Nanobody designs against a carbon-nitrogen hydrolase family protein

The target is a carbon-nitrogen hydrolase family protein from Actinomycetes, possibly a single domain of it.

Target sequence: MSGYGRVGLSICYDAWFPEHSRHLAWMGAELVLNVVQTPTNDRVQEVVISQANAIVNQNFVASVNAAGPHGVGRSLLVDPEGRVRISATGPEDATLVDVIDLDQVANVRQHGTAGVTRPWDQFAENDDTIPLPLYAGQLDPRLWRQTNSPSTPTNLSTAPA

Starting nanobody, numbered sequentially rather than by an antibody scheme: QVQLVESGGGLVQPGGSLRLSCAASGSISDYYSMGWYRQAPGKQRELVAHIILGVLLIYADSVKGRFTISRDNAKNTVYLQMNSLKPEDTAVYYCNEVSQLDGYYLRFGEDDEDSWGQGTQVTVSS

This is the structural model for those sequences.
Amino acid sequence: MSGYGRVGLSICYDAWFPEHSRHLAWMGAELVLNVVQTPTNDRVQEVVISQANAIVNQNFVASVNAAGPHGVGRSLLVDPEGRVRISATGPEDATLVDVIDLDQVANVRQHGTAGVTRPWDQFAENDDTIPLPLYAGQLDPRLWRQTNSPSTPTNLSTAPA
Amino acid sequence: QVQLVESGGGLVQPGGSLRLSCAASGSISDYYSMGWYRQAPGKQRELVAHIILGVLLIYADSVKGRFTISRDNAKNTVYLQMNSLKPEDTAVYYCNEVSQLDGYYLRFGEDDEDSWGQGTQVTVSS
């Protein structure tokens, strides 16, 4: 089933809210495509935000910014460890082309960077929730396992109501 | 409802090339994603290549460096150029488009509610 991957869509300032990128990861996105039209030097911040979103959700992020004159370009693709795989260096029209292995998402989440950074895999090892009082909600590992258990039909894929 | 018509399949020797075409009845600039899957006998259908929002190209690991997806918006057509073909590329190749989202994301091959072509056979055999 999941050999195809799932792509989350993020528009403009959505990427500035960690909650949006986190939501996409929790819905099973393995790559988040953020489409923006940024004409100013805050593109420098958006590049950093793209890398941060990839790191904290351990998924790919593609940030595509309009070329000149409506944007300043600098589109990029970031891997689940925050490394930039490909980037446009300036405001010229560019098409980003890369061949990615979406199994890298599962691999990084399972094994971590340097063999240690596995926060989502460790979070999902039991049913303990993390309260989020600001949102009157919680992080529930049963939901994470349900949406991020790709093709293993014998997993605990059903969350209780 | 989008209609998708594939062409360009056939029999080819190993090392050969084929170019698949998928013509769409609507404007392909309106689709979130469009591309190709394949299914060999006895195997599950697998993604080959997709173009997402016209800006991001995705390829299966098994075809990288050999296959190229492209599109021509004026002709409402997506192409799959297949070079250095191998016997393991033998399959029925399906064109697929995604014009609806589930929430904020695209699902590839998880549901059959997306539009699909009827498929075109590619056979790589000596």
């Amino acid at each position: 089933m999941s050999g195809y991957g799932r792509v989350g869509l993020s528009i403009c300032y959505d990427a500035w809210f960690p909650e949006h990128s986190r939501h996409l990861a929790w819905m099973g996105a393995e790559l988040v495509l953020n489409v923006v039209q940024t004409p100013t030097n805050d593109r420098v911040q958006e590049v950093v935000i793209s890398q941060a979103n990839a790191i904290v959700n351990q998924n790919f992020v593609a940030s595509v910014n309009a070329a000149g004159p409506h944007g300043v370009g600098r589109s990029l693709l970031v891997d689940p460890e925050g490394r930039v795989r490909i980037s446009a260096t300036g405001p010229e029209d560019a098409t980003l082309v890369d061949v990615i292995d979406l199994d890298q998402v599962a691999n990084v989440r399972q094994h971590g960077t340097a063999g240690v950074t596995r926060p989502w895999d460790q979070f999902a090892e039991n049913d303990d929730t993390i309260p989020l009082p600001l949102y009157a909600g919680q992080l529930d590992p049963r939901l994470w396992r349900q949406t991020n258990s790709p093709s293993t039909p014998t997993n605990l894929s059903t969350a209780p109501a | 409802q989008v209609q998708l018509v594939e062409s360009g399949g056939g029999l080819v020797q190993p090392g050969g090339s084929l170019r698949l075409s998928c013509a769409a009845s609507g404007s392909i600039s309106d689709y979130y994603s469009m591309g190709w899957y394949r299914q060999a006998p006895g195997k599950q259908r697998e993604l080959v290549a997709h173009i997402i929002l016209g800006v991001l190209l995705i390829y299966a690991d098994s075809v990288k460096g050999r296959f190229t997806i492209s599109r021509d918006n004026a002709k409402n057509t997506v192409y799959l150029q297949m070079n250095s073909l191998k016997p393991e590329d033998t399959a029925v190749y399906y064109c697929n488009e995604v014009s609806q989202l589930d929430g904020y994301y695209l699902r590839f091959g998880e549901d059959d509610e997306d539009s699909w072509g009827q498929g075109t056979q590619v056979t790589v055999s000596s």

Every structure and binding effect described here is a computed prediction, not a measurement.

The first mutant, Leu106Ile + Phe108Leu, is predicted to improve binding greatly over the starting design. Both edits sit in CDR3. Ile106 keeps the backbone hydrogen bond to target Val7, while its packing moves from Val7 to Leu9. Phe108 lies against target Tyr4 and Val7; the smaller Leu108 keeps Tyr4 and pairs its backbone with Tyr4 and Gly5. The binder settles differently, with framework Leu47 gaining a hydrogen bond to target Tyr4 and Lys64 leaving target Val99. The gain plausibly comes from longer backbone pairing along the target's strand, though neither edit is tested alone. This mutant becomes the parent.

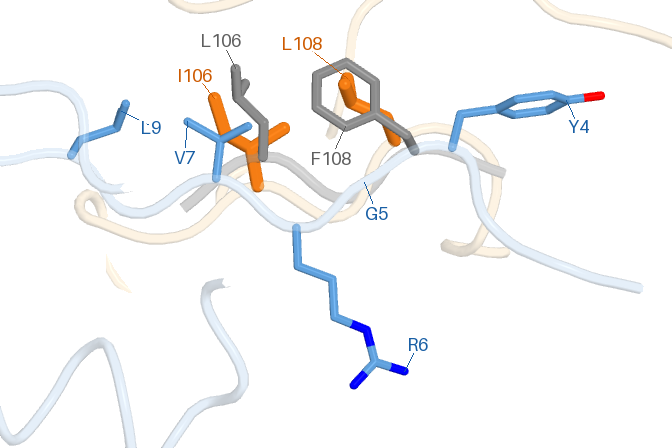
Leu106Ile and Phe108Leu beside target Tyr4, Gly5, Arg6, Val7 and Leu9, with old side chains in gray, new ones in orange and target residues in blue. Dashes in these pictures mark polar contacts in a single prediction; the discussion ignores those that don't recur across predictions.

Leu57Glu + Tyr59His + Leu108Trp scores far below the parent. The CDR2 positions 57 and 59 have little or no target contact before or after. Trp108 covers target Tyr4, Gly5 and Val7 but keeps the backbone pairing only with Gly5, and framework Tyr37 and Leu47 both lose hold of Tyr4. The bulky indole may crowd that site, although the CDR2 edits could also contribute. The parent stays.

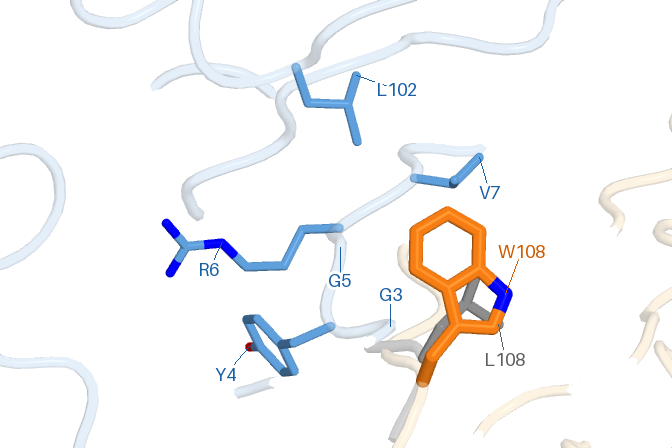
Leu108Trp among target Gly3, Tyr4, Gly5, Arg6 and Val7.

Ser99Thr + Leu101Arg + Tyr105Ile, all in CDR3, comes out ahead in the prediction. Positions 99 and 101 make no stable target contact in either design. Tyr105 rests against target Arg6, Met27, Gly28 and Ala29 and hydrogen-bonds to the Met27 backbone. Ile105 gives up that bond and, with the binder somewhat repositioned, sits against Leu24, Met27 and Ala29. A branched aliphatic side chain seems to suit this greasy patch at the end of a helix, but the credit belongs to the edits as a set. All three are carried into the new parent.

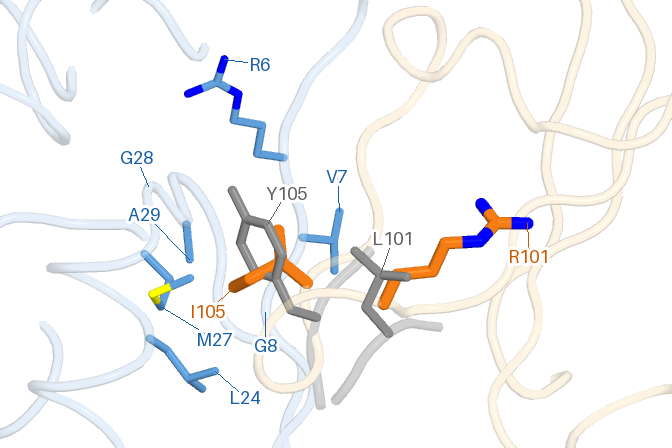
Tyr105Ile and Leu101Arg, with target Arg6, Leu24, Met27, Gly28 and Ala29.

Val55Leu + Leu57Ile + Glu110Asp is computed to be strongly unfavorable. In CDR2, Val55 nestles against target Leu33 and Val64, whereas the longer Leu55 trades Leu33 for Val35. Ile57 only grazes target Leu96, Val97 and Asp98. In CDR3, Glu110 forms a salt bridge with target Arg6, which the shorter Asp110 does not make. Binder Leu47 also loses its hydrogen bond to target Tyr4, and new hydrophobic contacts from Leu56 and Leu108 evidently do not compensate. None of the edits is kept.

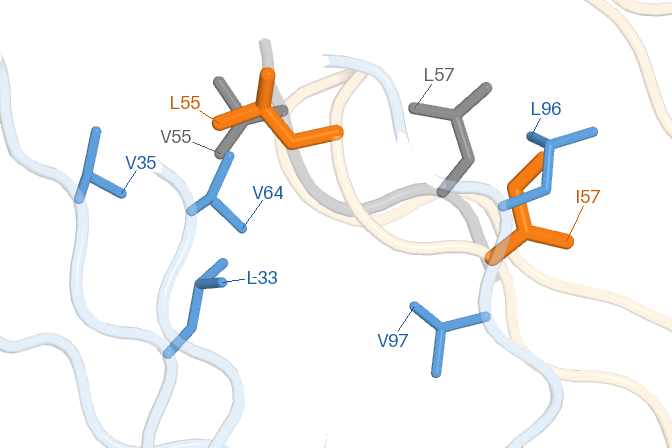
Val55Leu and Leu57Ile with target Leu33, Val35, Val64, Leu96 and Val97.

A large drop in predicted binding comes with Ser33Gly + Val55Leu. Position 33 in CDR1 is off the interface as either residue, though glycine could loosen the loop. Leu55 again moves from target Leu33 to Val35, binder Leu53 lets go of target Leu9, and the bond from Leu47 to target Tyr4 disappears. The extra length at 55 may disturb how the nanobody sits on the target's strands. The parent is unchanged.

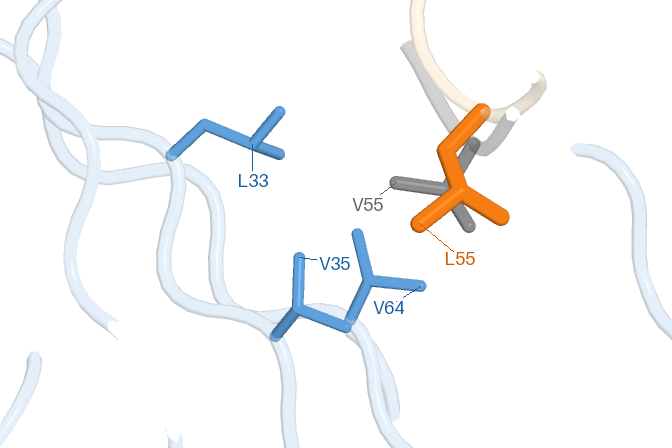
Val55Leu next to target Leu33, Val35 and Val64.

Val55Leu + Leu57Ile likewise falls far behind the parent in the prediction and is dropped. Position 57 has no lasting contact as leucine or isoleucine. Leu55 makes the same exchange of target Leu33 for Val35, and binder Leu47 again loses its bond to target Tyr4. Since Glu110 is intact here, this pair can do the damage without any edit to the salt bridge.

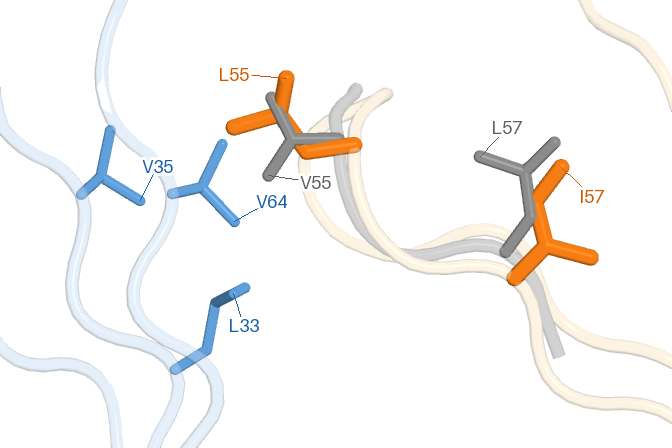
Val55Leu and Leu57Ile, with target Leu33, Val35 and Val64.

Asp30Arg + Leu57Ile is expected to hurt binding. Neither the CDR1 charge reversal nor the CDR2 substitution involves a residue that holds the target, before or after, so the contacts do not explain the result. The parent is retained.

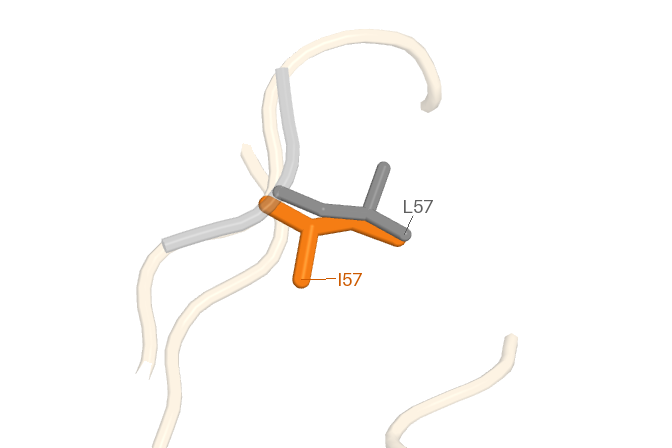
Leu57Ile, with no target residue near enough to be drawn.

Asp102Ile + Leu108Phe is predicted to impair binding severely. Asp102 in CDR3 leans on target Met27, and Ile102, although more hydrophobic, finds no partner. Phe108 touches target Tyr4, Gly5 and Val7 but lacks the leucine's backbone hydrogen bonds. As the binder shifts, Tyr37 leaves target Tyr4, Ile105 exchanges target Leu24 for Arg6, and the Glu110 salt bridge breaks. As with tryptophan, a ring at 108 appears to gain side-chain contact at the expense of backbone pairing. Both edits are discarded.

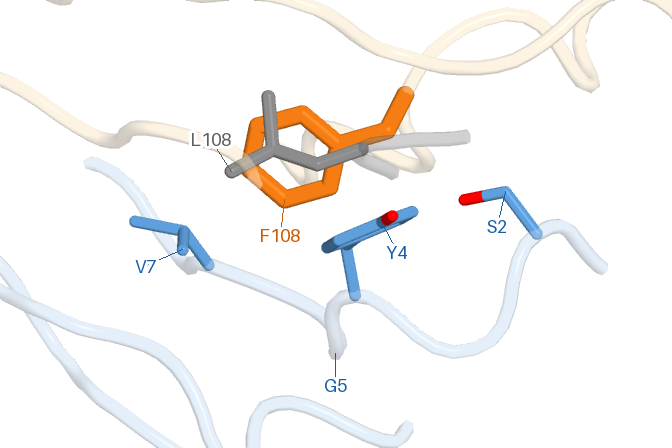
Leu108Phe beside target Ser2, Tyr4, Gly5 and Val7.

The mutant Val55Leu + Glu110Asp scores below the parent, which stays in place. Leu55 once more reaches target Val35 instead of Leu33. Asp110 loses both target Ser2 and the Arg6 salt bridge, suggesting that the charge needs glutamate's reach. Binder Tyr31 picks up target Leu9. The deficit is milder than in the earlier Leu55 mutants, perhaps because the bond from Leu47 to target Tyr4 survives this time.

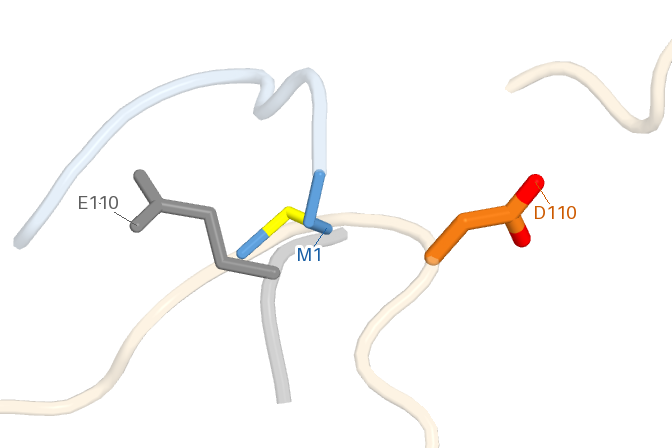
Glu110Asp near target Met1, with the old binder superimposed on the new pose.

Ile52Lys + Leu53Trp + Asp112Thr comes out far behind, with no reliable binding mode predicted. In the parent, CDR2 residue Ile52 contacts target Val7 and Leu33, Leu53 contacts target Leu9 and Leu33, and Asp112 in CDR3 is free of the target. A charge and a large ring would probably be hard to accommodate on this aliphatic surface, but there are no trustworthy new contacts to confirm that. The mutant is set aside.

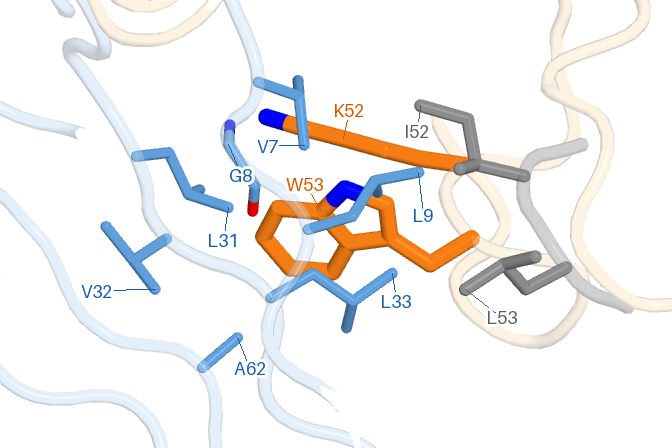
Ile52Lys and Leu53Trp superimposed on the parent's pose, with target Val7, Gly8, Leu9, Leu31 and Leu33.

Glu110Ser + Asp112Leu is computed to be unfavorable and is not adopted. The short, neutral Ser110 gives up target Ser2 and the Arg6 salt bridge, while position 112 stays out of contact. The binder moves, and its Leu53 and Tyr104 side chains both come off target Leu9. The result fits a role for Glu110 in holding the loop in place, although the edit at 112 is not ruled out.

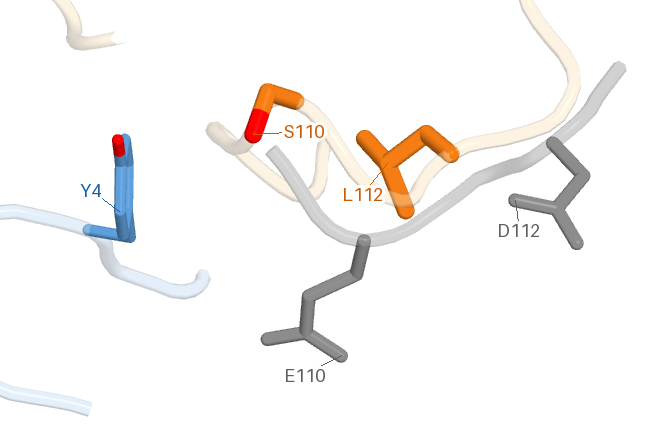
Glu110Ser and Asp112Leu with target Tyr4, the old binder being overlaid on the new pose.

Leu108Thr + Gly109Ser + Asp111Ile is expected to hurt binding badly. Leu108's packing and backbone bonds at target Tyr4 and Gly5 vanish, as does Gly109's light touch on Gly3 and Tyr4. None of the new residues engages the target, and the nanobody docks in a different way. Threonine may offer too little hydrophobic surface, or the loop may need glycine's flexibility at 109. The parent stands.

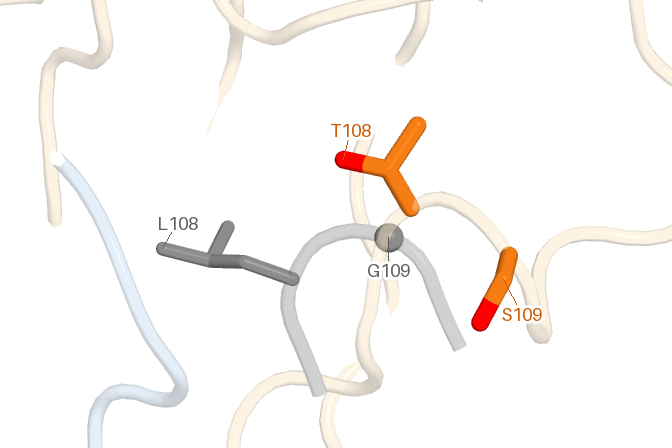
Leu108Thr and Gly109Ser, with the old binder overlaid on the new pose and no target residue close enough to show.

Tyr104Ile + Leu108Phe scores well below the parent and is also left behind. Ile104 preserves the CDR3 backbone bond to target Leu9, but its side chain meets Leu24, where the tyrosine covers Leu9. Phe108 contacts target Tyr4 and Val7 without backbone pairing, and binder Tyr37 again loses Tyr4. This repeated pattern casts suspicion on the phenylalanine, leaving the cost of Ile104 uncertain.

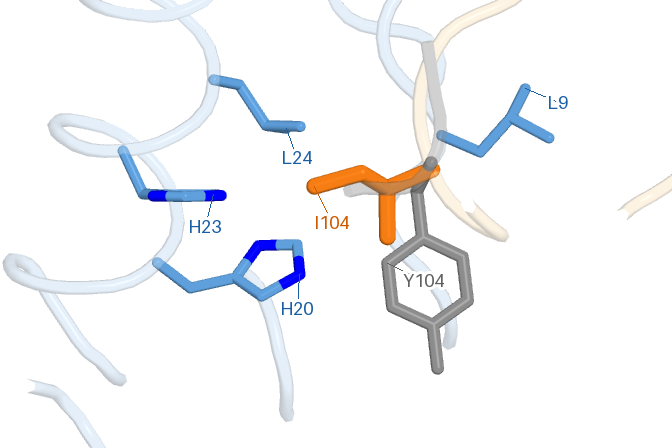
Tyr104Ile among target Leu9, His20, His23 and Leu24.

With Val55Ser + Leu56Ile + Glu110Asp, predicted binding is heavily impaired and no dependable complex emerges. The edits alter the parent's Val55 and Leu56, which both rest on target Leu33, and its salt bridge to target Arg6. A polar serine is likely a poor partner for Leu33 and Val64, but the individual effects cannot be separated. Nothing is carried forward.

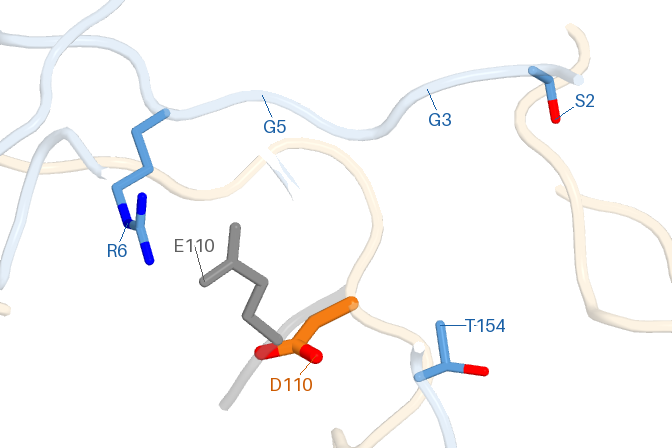
Glu110Asp with target Ser2, Gly3, Gly5, Arg6 and Thr154.

Arg107Leu + Leu108Glu + Gly109Tyr lands far behind the parent in the prediction. Arg107 in CDR3 lies against target Arg6 despite their like charges and hydrogen-bonds to the Met27 backbone. Leu107 instead takes over contact with target Tyr4 and pairing with Gly5, while Glu108 and Tyr109 merely brush the target. Binder Ile105 now pairs with target Val7 and Gly103 with Leu9, so the strand register has slipped by a residue. Binder Tyr37 and Leu47 lose their links to target Tyr4, and Leu53 loses target Leu9. The new leucine may be displacing a glutamate ill suited to the Tyr4 site. The parent is kept.

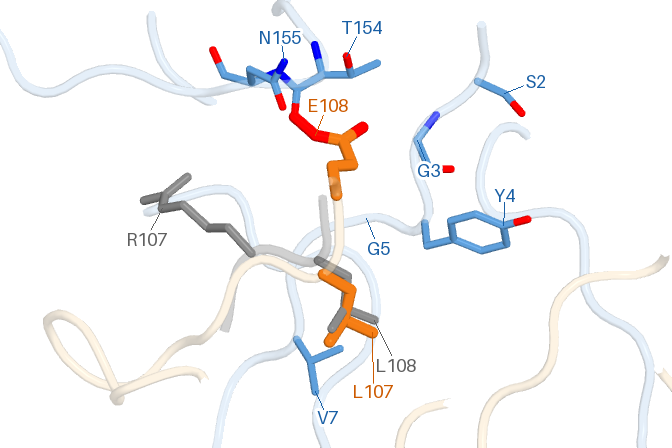
Arg107Leu and Leu108Glu near target Gly3, Tyr4, Gly5, Val7 and Asn155.

The best design overall is the third mutant, which differs from the start by Ser99Thr + Leu101Arg + Tyr105Ile + Leu106Ile + Phe108Leu. It is predicted to bind much better than the starting nanobody, and its interface is modelled with confidence.

Final sequence: QVQLVESGGGLVQPGGSLRLSCAASGSISDYYSMGWYRQAPGKQRELVAHIILGVLLIYADSVKGRFTISRDNAKNTVYLQMNSLKPEDTAVYYCNEVTQRDGYIIRLGEDDEDSWGQGTQVTVSS

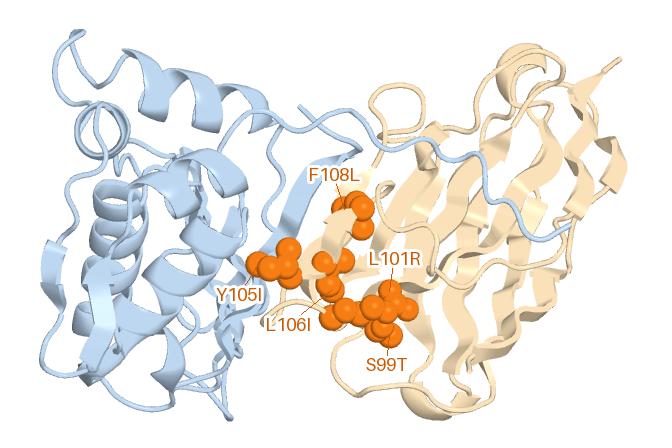
The final complex, with the target in pale blue, the binder in pale orange and side chains that differ from the start as orange spheres.

The predictions favor a CDR3 that runs as a strand along the target, with binder Tyr104 paired to Leu9, Ile106 to Val7, and Leu108 to Tyr4 and Gly5. They favor leucine at 108, with framework Tyr37 and Leu47 also holding target Tyr4. On the helical side, the favored design places an aliphatic Ile105 against target Leu24, Met27 and Ala29, with Asp102 and Arg107 also contacting Met27. Position 110 appears to need glutamate's length and charge to reach target Arg6. In CDR2, the aliphatic Ile52, Leu53, Val55 and Leu56 cluster around target Leu33 and extend to Val7, Leu9 and Val64.

The predictions disfavor aromatic or polar residues at binder position 108, leucine or serine at 55, charge and bulk at 52 and 53, and shorter side chains at 110. Each of these appears only in combination with other edits, so the warnings are firmest where the pattern recurs, as it does for Val55Leu, rings at 108 and the loss of Glu110.